User: The target is TsaB, the dimerization subunit of the tRNA threonylcarbamoyltransferase complex, from the Parcubacteria group.

Target sequence: MRKNKNSKNKYILYLNASKDKELDVFLISGNKIIDKIIQAGDYKVSEYLLKLIEQILRNNKIKLTDLKAIMTITGPGPFTSLRIAVAAANTLAYGLEIPVVGITNKQGLTNNEKLVKLGLSKLSTAKVGKYISPFYNRPPNITISKK

Starting nanobody, numbered sequentially like the target: QVQLVESGGGLVQAGGSLRLSCAVSGRTDFVQYTGWFRQAPGKEREFVATIRAFNGPPLYADSVKGRFTISRDTAKNMVFLQMNSLKIEDTALYYCAVLLGYPGKKPSDAKGYNYWGQGTQVTVSS

The predicted pose of the binder on its target:
Amino acid sequence: MRKNKNSKNKYILYLNASKDKELDVFLISGNKIIDKIIQAGDYKVSEYLLKLIEQILRNNKIKLTDLKAIMTITGPGPFTSLRIAVAAANTLAYGLEIPVVGITNKQGLTNNEKLVKLGLSKLSTAKVGKYISPFYNRPPNITISKK
Amino acid sequence: QVQLVESGGGLVQAGGSLRLSCAVSGRTDFVQYTGWFRQAPGKEREFVATIRAFNGPPLYADSVKGRFTISRDTAKNMVFLQMNSLKIEDTALYYCAVLLGYPGKKPSDAKGYNYWGQGTQVTVSS
């Protein structure tokens, strides 16, 4: 994989599961969003996330091996949805031997284009083999000490 | 909520051309396909053409392929159907419709479309 075609990999997969009842999957070439699927409703994120990833790749006639990086929002946002998206991003990055970038949206930006730009700036220093975690905005053990 | 407004229907002679427009408003960020369907009197609604909201090739019914062209203006949230070489059998009420998200249905299947316009009449005379 890495020895043959990494210089030809040019697509970036972007995931955002941080919004309530919304799942965003974008495909990026260079610094441009070239396709997007935005799914809303009462579906299971764990079931639909991989289907949306497969669909956006199929729509563009590209393979997983054509990806050069994965970006995902790490939070703040719905706990379960963020864990699923982060797990999927890490798993894909591991299997494909590509970097994964986490974007923490502390400012509460609603514009995915600005979030993509933040992820692209972090990608320039990203390393294969470094993985990401969901962001939680609460200090650890505070709830436990109050019981 | 998505709202659809069709325009551009009318009376035209066989061999002529019309351009239909569909203005899409509301929560347009969830729209995956905008398509055209048509219904002639006494017949079932049939697929005409559909196009992805962002990227991908359009799809056409065999009966209109080569004569009709669907296109979009993404900045204005508009979809167009250019109808050339019109035939009498193209006479129908033409509906614009949107498919939201990923419901798992074919984009040519009317049952997958979530919101529909009121329709615009196209009448082709000899």

All structures and binding effects here are computed, not measured.

Does Tyr102Arg strengthen the binder's hold on the target?

Expert: No, predicted binding gets weaker. In the binder's CDR3, Tyr102 lies against the target's helical Lys51, Leu52 and Gln55, and its backbone hydrogen-bonds to target Gln39. The mutant has no reliable pose, perhaps because arginine replaces a packing ring with a positive charge near Lys51. The starting design remains the template.

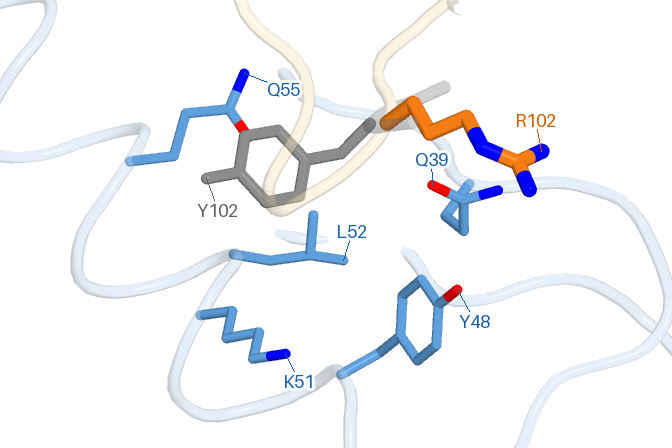
Tyr102Arg is shown with the old side chain in gray, the new one in orange, and target Gln39, Tyr48, Lys51, Leu52 and Gln55 in blue. These views use one predicted model apiece and draw its polar contacts as dashes; the discussion ignores those that don't recur across predictions.

User: Relative to the template, is the Phe54Ile mutant a tighter or a looser binder?

Expert: Neither; predicted affinity is about the same, so Phe54 stays. This CDR2 ring covers target Ile33, Ile34, Asp35 and Lys36, while isoleucine reaches only Asp35. The broader coverage seems to add little.

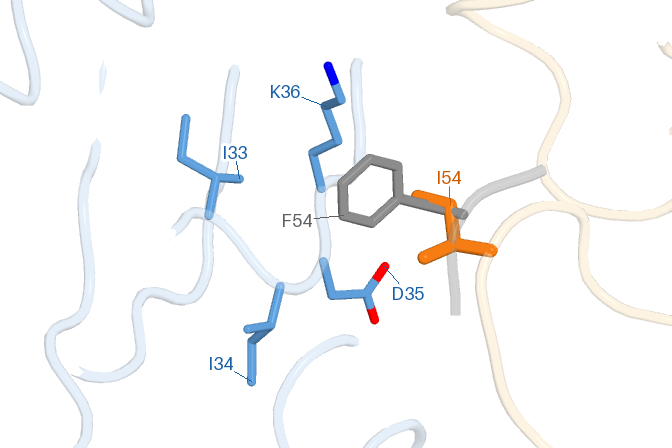
Phe54Ile is shown with target Ile33, Ile34, Asp35 and Lys36.

User: Does Arg52Gly weaken or strengthen the binder's grip?

Expert: It greatly weakens the predicted grip. Arg52 in CDR2 forms a salt bridge with target Asp35 and rests against target Asn59. Glycine has no side chain to do either, and the mutant cannot be placed with confidence.

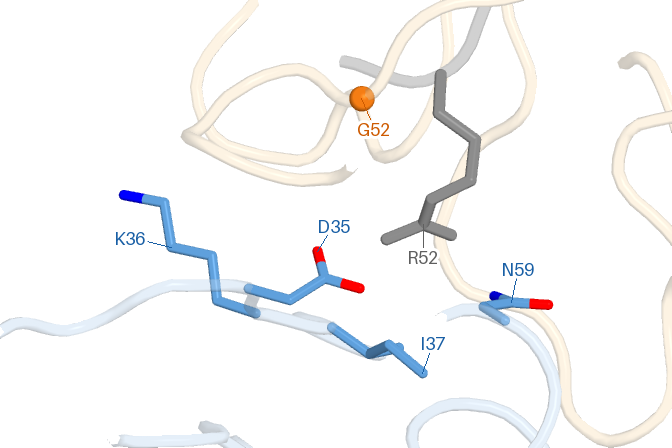
Arg52Gly is shown with target Asp35, Lys36, Ile37 and Asn59.

User: Does Phe54Tyr help or hurt?

Expert: Neither, in the prediction, so the template is unchanged. Tyrosine adds a hydroxyl to the ring and keeps contact with target Asp35 and Lys36, but loses Ile33 and Ile34. As with isoleucine, this suggests some freedom among bulky side chains here.

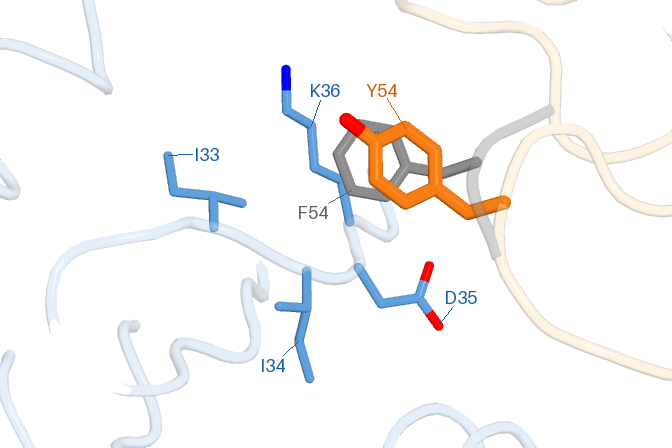
Phe54Tyr is shown with target Ile33, Ile34, Asp35 and Lys36.

User: Briefly: Asp29Leu and binding?

Expert: It impairs predicted binding. Asp29 in CDR1 sits close to target Glu22, another negative charge, so removing it might seem helpful. Yet the leucine mutant finds no dependable pose, and the contacts do not explain why.

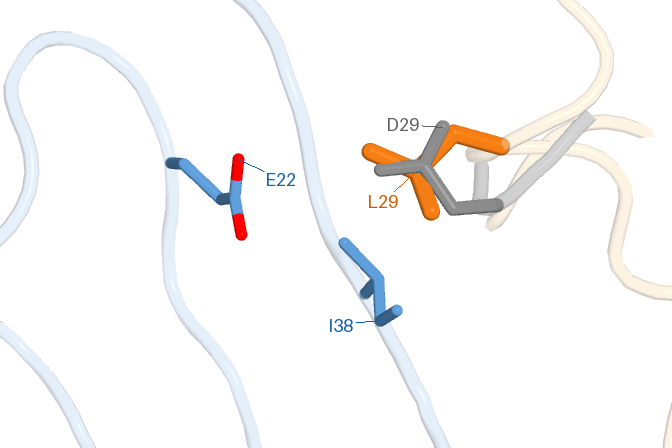
Asp29Leu is shown with target Glu22 and Ile38.

User: How does Asn55Gly alter the way the binder recognises the target?

Expert: Modelled recognition worsens. Asn55 in CDR2 hydrogen-bonds to target Asn60 and to the backbone of target Ile34. With glycine, the binder's placement becomes uncertain, possibly because the amide is gone and the loop is more flexible.

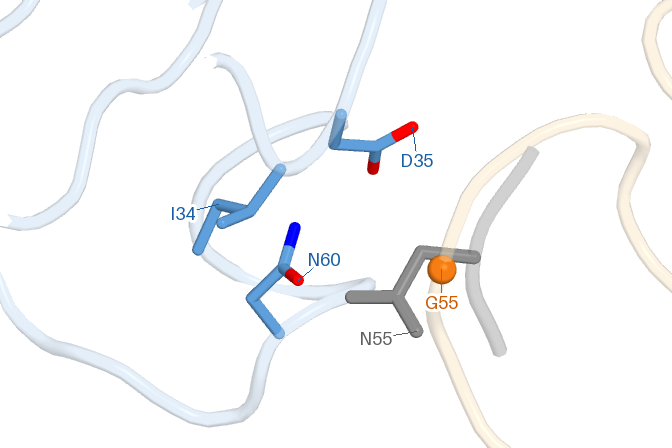
Asn55Gly is shown with target Ile34, Asp35 and Asn60.

User: Does Arg52Ser strengthen the binder's hold?

Expert: No, predicted binding gets far weaker, and no convincing pose emerges. Serine is polar, but short and uncharged, so it cannot replace arginine's salt bridge to target Asp35 and probably falls short of target Asn59.

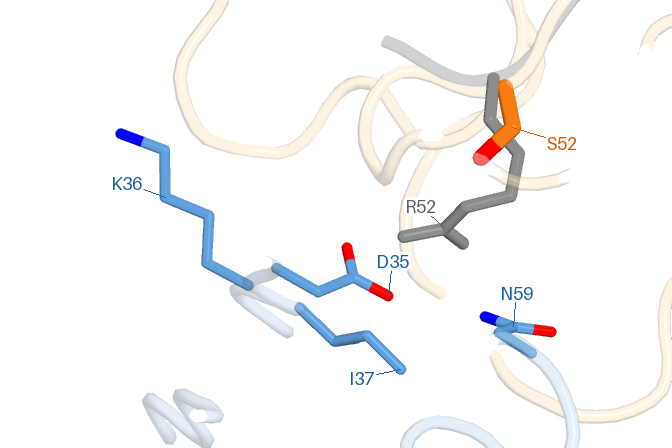
Arg52Ser is laid onto the template's pose, with target Asp35, Lys36, Ile37 and Asn59.

User: Is the Pro103Ser mutant tighter or looser than the template?

Expert: Tighter, by prediction, and it becomes the new template. Pro103 in CDR3 has no consistent contact with the target, and serine only grazes target Gln55. So small a contact hardly explains the gain. Removing proline's backbone constraint may let the neighbouring binder Tyr102 settle better against the helix.

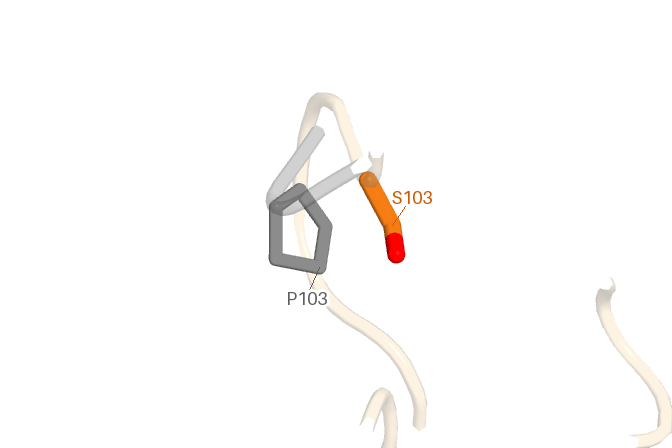
Pro103Ser is shown with no target residue close enough to draw.

User: Does Pro57Thr weaken or strengthen the grip of this new template?

Expert: It weakens the predicted grip, so Pro57 stays. Neither residue at this CDR2 position steadily touches the target. Elsewhere, binder Arg52 gains a hydrogen bond to the backbone of target Lys36 but leaves target Asn59. Binder Phe54 gains contact with target Ile33, and the backbone of binder Ser103 hydrogen-bonds to target Gln55. These shifts do not explain the loss; proline may help hold this loop in shape.

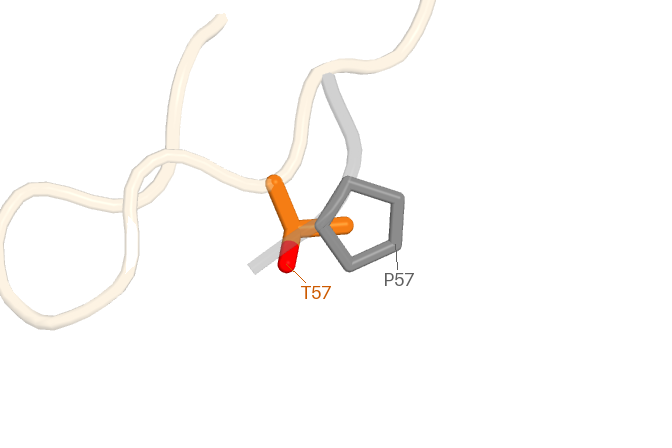
Pro57Thr is shown with the old binder laid onto the new pose and no target residue close enough to draw.

User: Does Arg52Asn help or hurt?

Expert: It hurts predicted binding badly, leaving no trustworthy pose. Asparagine can hydrogen-bond, but like glycine and serine it lacks the charge and length that arginine brings to target Asp35 and Asn59. These mutants do not separate the importance of charge from that of reach.

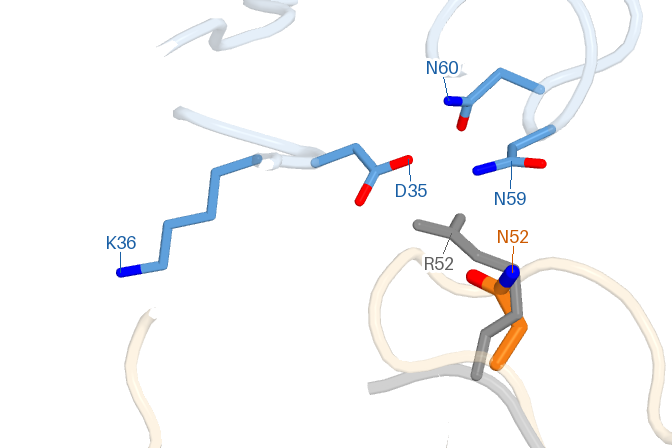
Arg52Asn is laid onto the template's pose, with target Asp35, Lys36, Asn59 and Asn60.

User: Briefly: Tyr102Arg and binding, now with Ser103 beside it?

Expert: It severely impairs predicted binding. In this template, Tyr102 meets target Tyr48 as well as Lys51, Leu52 and Gln55, and keeps its backbone bond to target Gln39. Arginine again leaves the pose unresolved, suggesting that this patch prefers an uncharged ring.

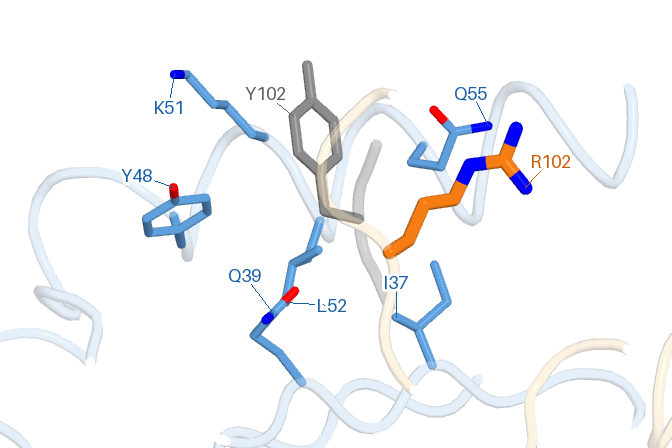
Tyr102Arg is shown with target Ile37, Gln39, Tyr48, Lys51, Leu52 and Gln55.

User: How does Tyr102Val alter recognition?

Expert: Predicted recognition worsens, though less than with arginine on this template. Valine preserves the backbone bond to target Gln39 and the packing against target Lys51, Leu52 and Gln55, but misses Tyr48. Binder Asp29 also comes near the like charge of target Glu22. A small hydrophobic side chain apparently does only part of the ring's job.

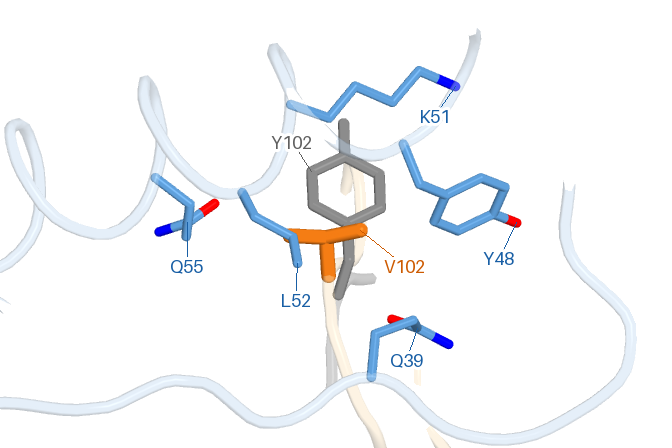
Tyr102Val is shown with target Gln39, Tyr48, Lys51, Leu52 and Gln55.

User: Does Phe30Ile strengthen the binder's hold?

Expert: Yes, it strengthens predicted binding and joins Pro103Ser in the template. Phe30 in CDR1 touches target Glu22, Ile38 and Ala40, whereas isoleucine touches only Ile38. Added contact is therefore not the explanation. A compact, branched side chain may simply fit this strand surface better.

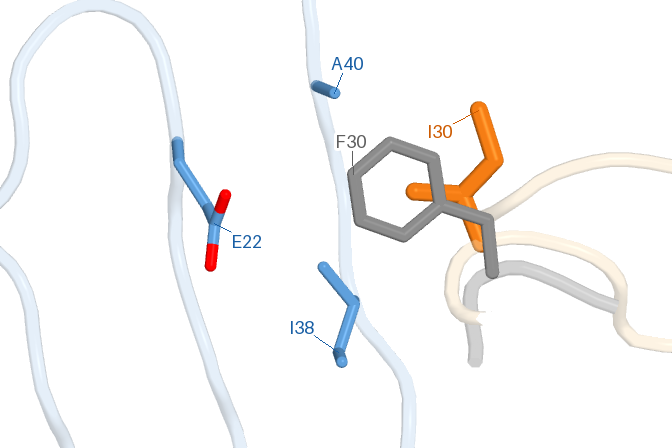
Phe30Ile is shown with target Glu22, Ile38 and Ala40.

User: Is the Asp29Tyr mutant tighter or looser than that template?

Expert: It is predicted to be looser. Asp29 now rests against target Ile38, and so does tyrosine, so the contacts leave the loss unexplained. Since leucine also fares worse, a small polar or charged residue may suit this part of the loop.

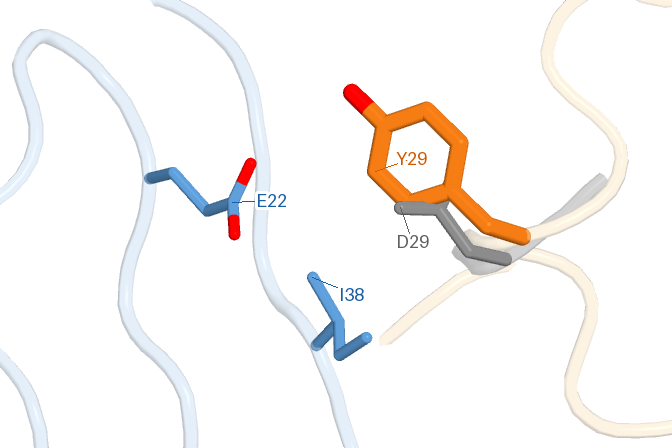
Asp29Tyr is shown with target Glu22 and Ile38.

User: Does Gln32Phe weaken or strengthen the grip?

Expert: It sharply weakens the modelled grip. Gln32 in CDR1 lies against target Ile37 and hydrogen-bonds to the backbone of target Lys36. Phenylalanine keeps the packing but cannot make that bond, which may leave a polar group on the strand without a partner.

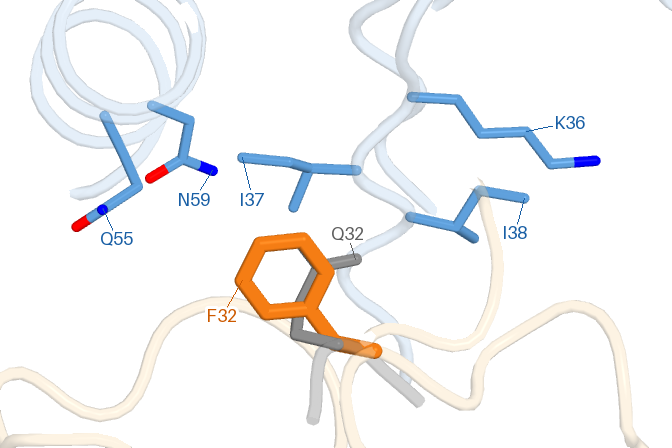
Gln32Phe is shown with target Lys36, Ile37, Ile38, Gln55 and Asn59.

User: Which design comes out best, and what does this target want from a binder?

Expert: The best is Phe30Ile+Pro103Ser, predicted to bind far better than the start, with moderate confidence in its interface.

Final sequence: QVQLVESGGGLVQAGGSLRLSCAVSGRTDIVQYTGWFRQAPGKEREFVATIRAFNGPPLYADSVKGRFTISRDTAKNMVFLQMNSLKIEDTALYYCAVLLGYSGKKPSDAKGYNYWGQGTQVTVSS

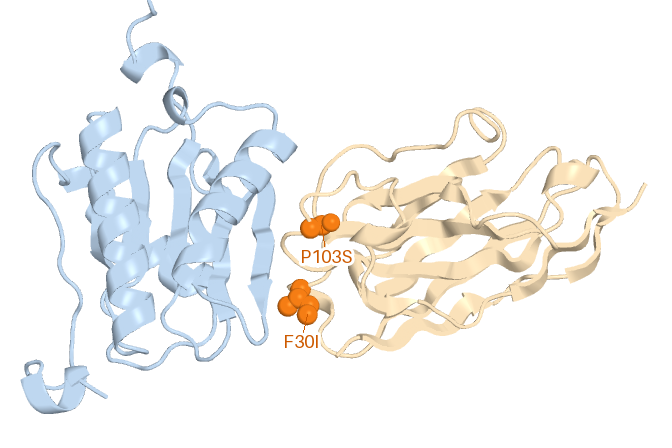
The final complex is shown with the target in pale blue, the binder in pale orange, and the side chains changed by Phe30Ile+Pro103Ser as orange spheres.

The predictions favor a binder that engages both the target's strand from Ile33 to Ala40 and the helix from Tyr48 to Asn59. Three binder positions appear to carry the interface. Arg52 supplies a long, positive side chain for target Asp35, Gln32 an amide for the backbone of target Lys36, and Tyr102 an aromatic ring for the helix.

Around these, the predictions favor binder Asn55 for its bond to the strand's backbone, a compact Ile30 against target Ile38, and serine over proline at binder position 103. Binder position 54 accepts phenylalanine, tyrosine or isoleucine. Binder Arg27 pairs with target Glu22, although no mutant tests its importance.

In the binder, they argue against short neutral residues at 52, phenylalanine at 32, arginine or valine at 102, glycine at 55, leucine or tyrosine at 29, and threonine in place of Pro57.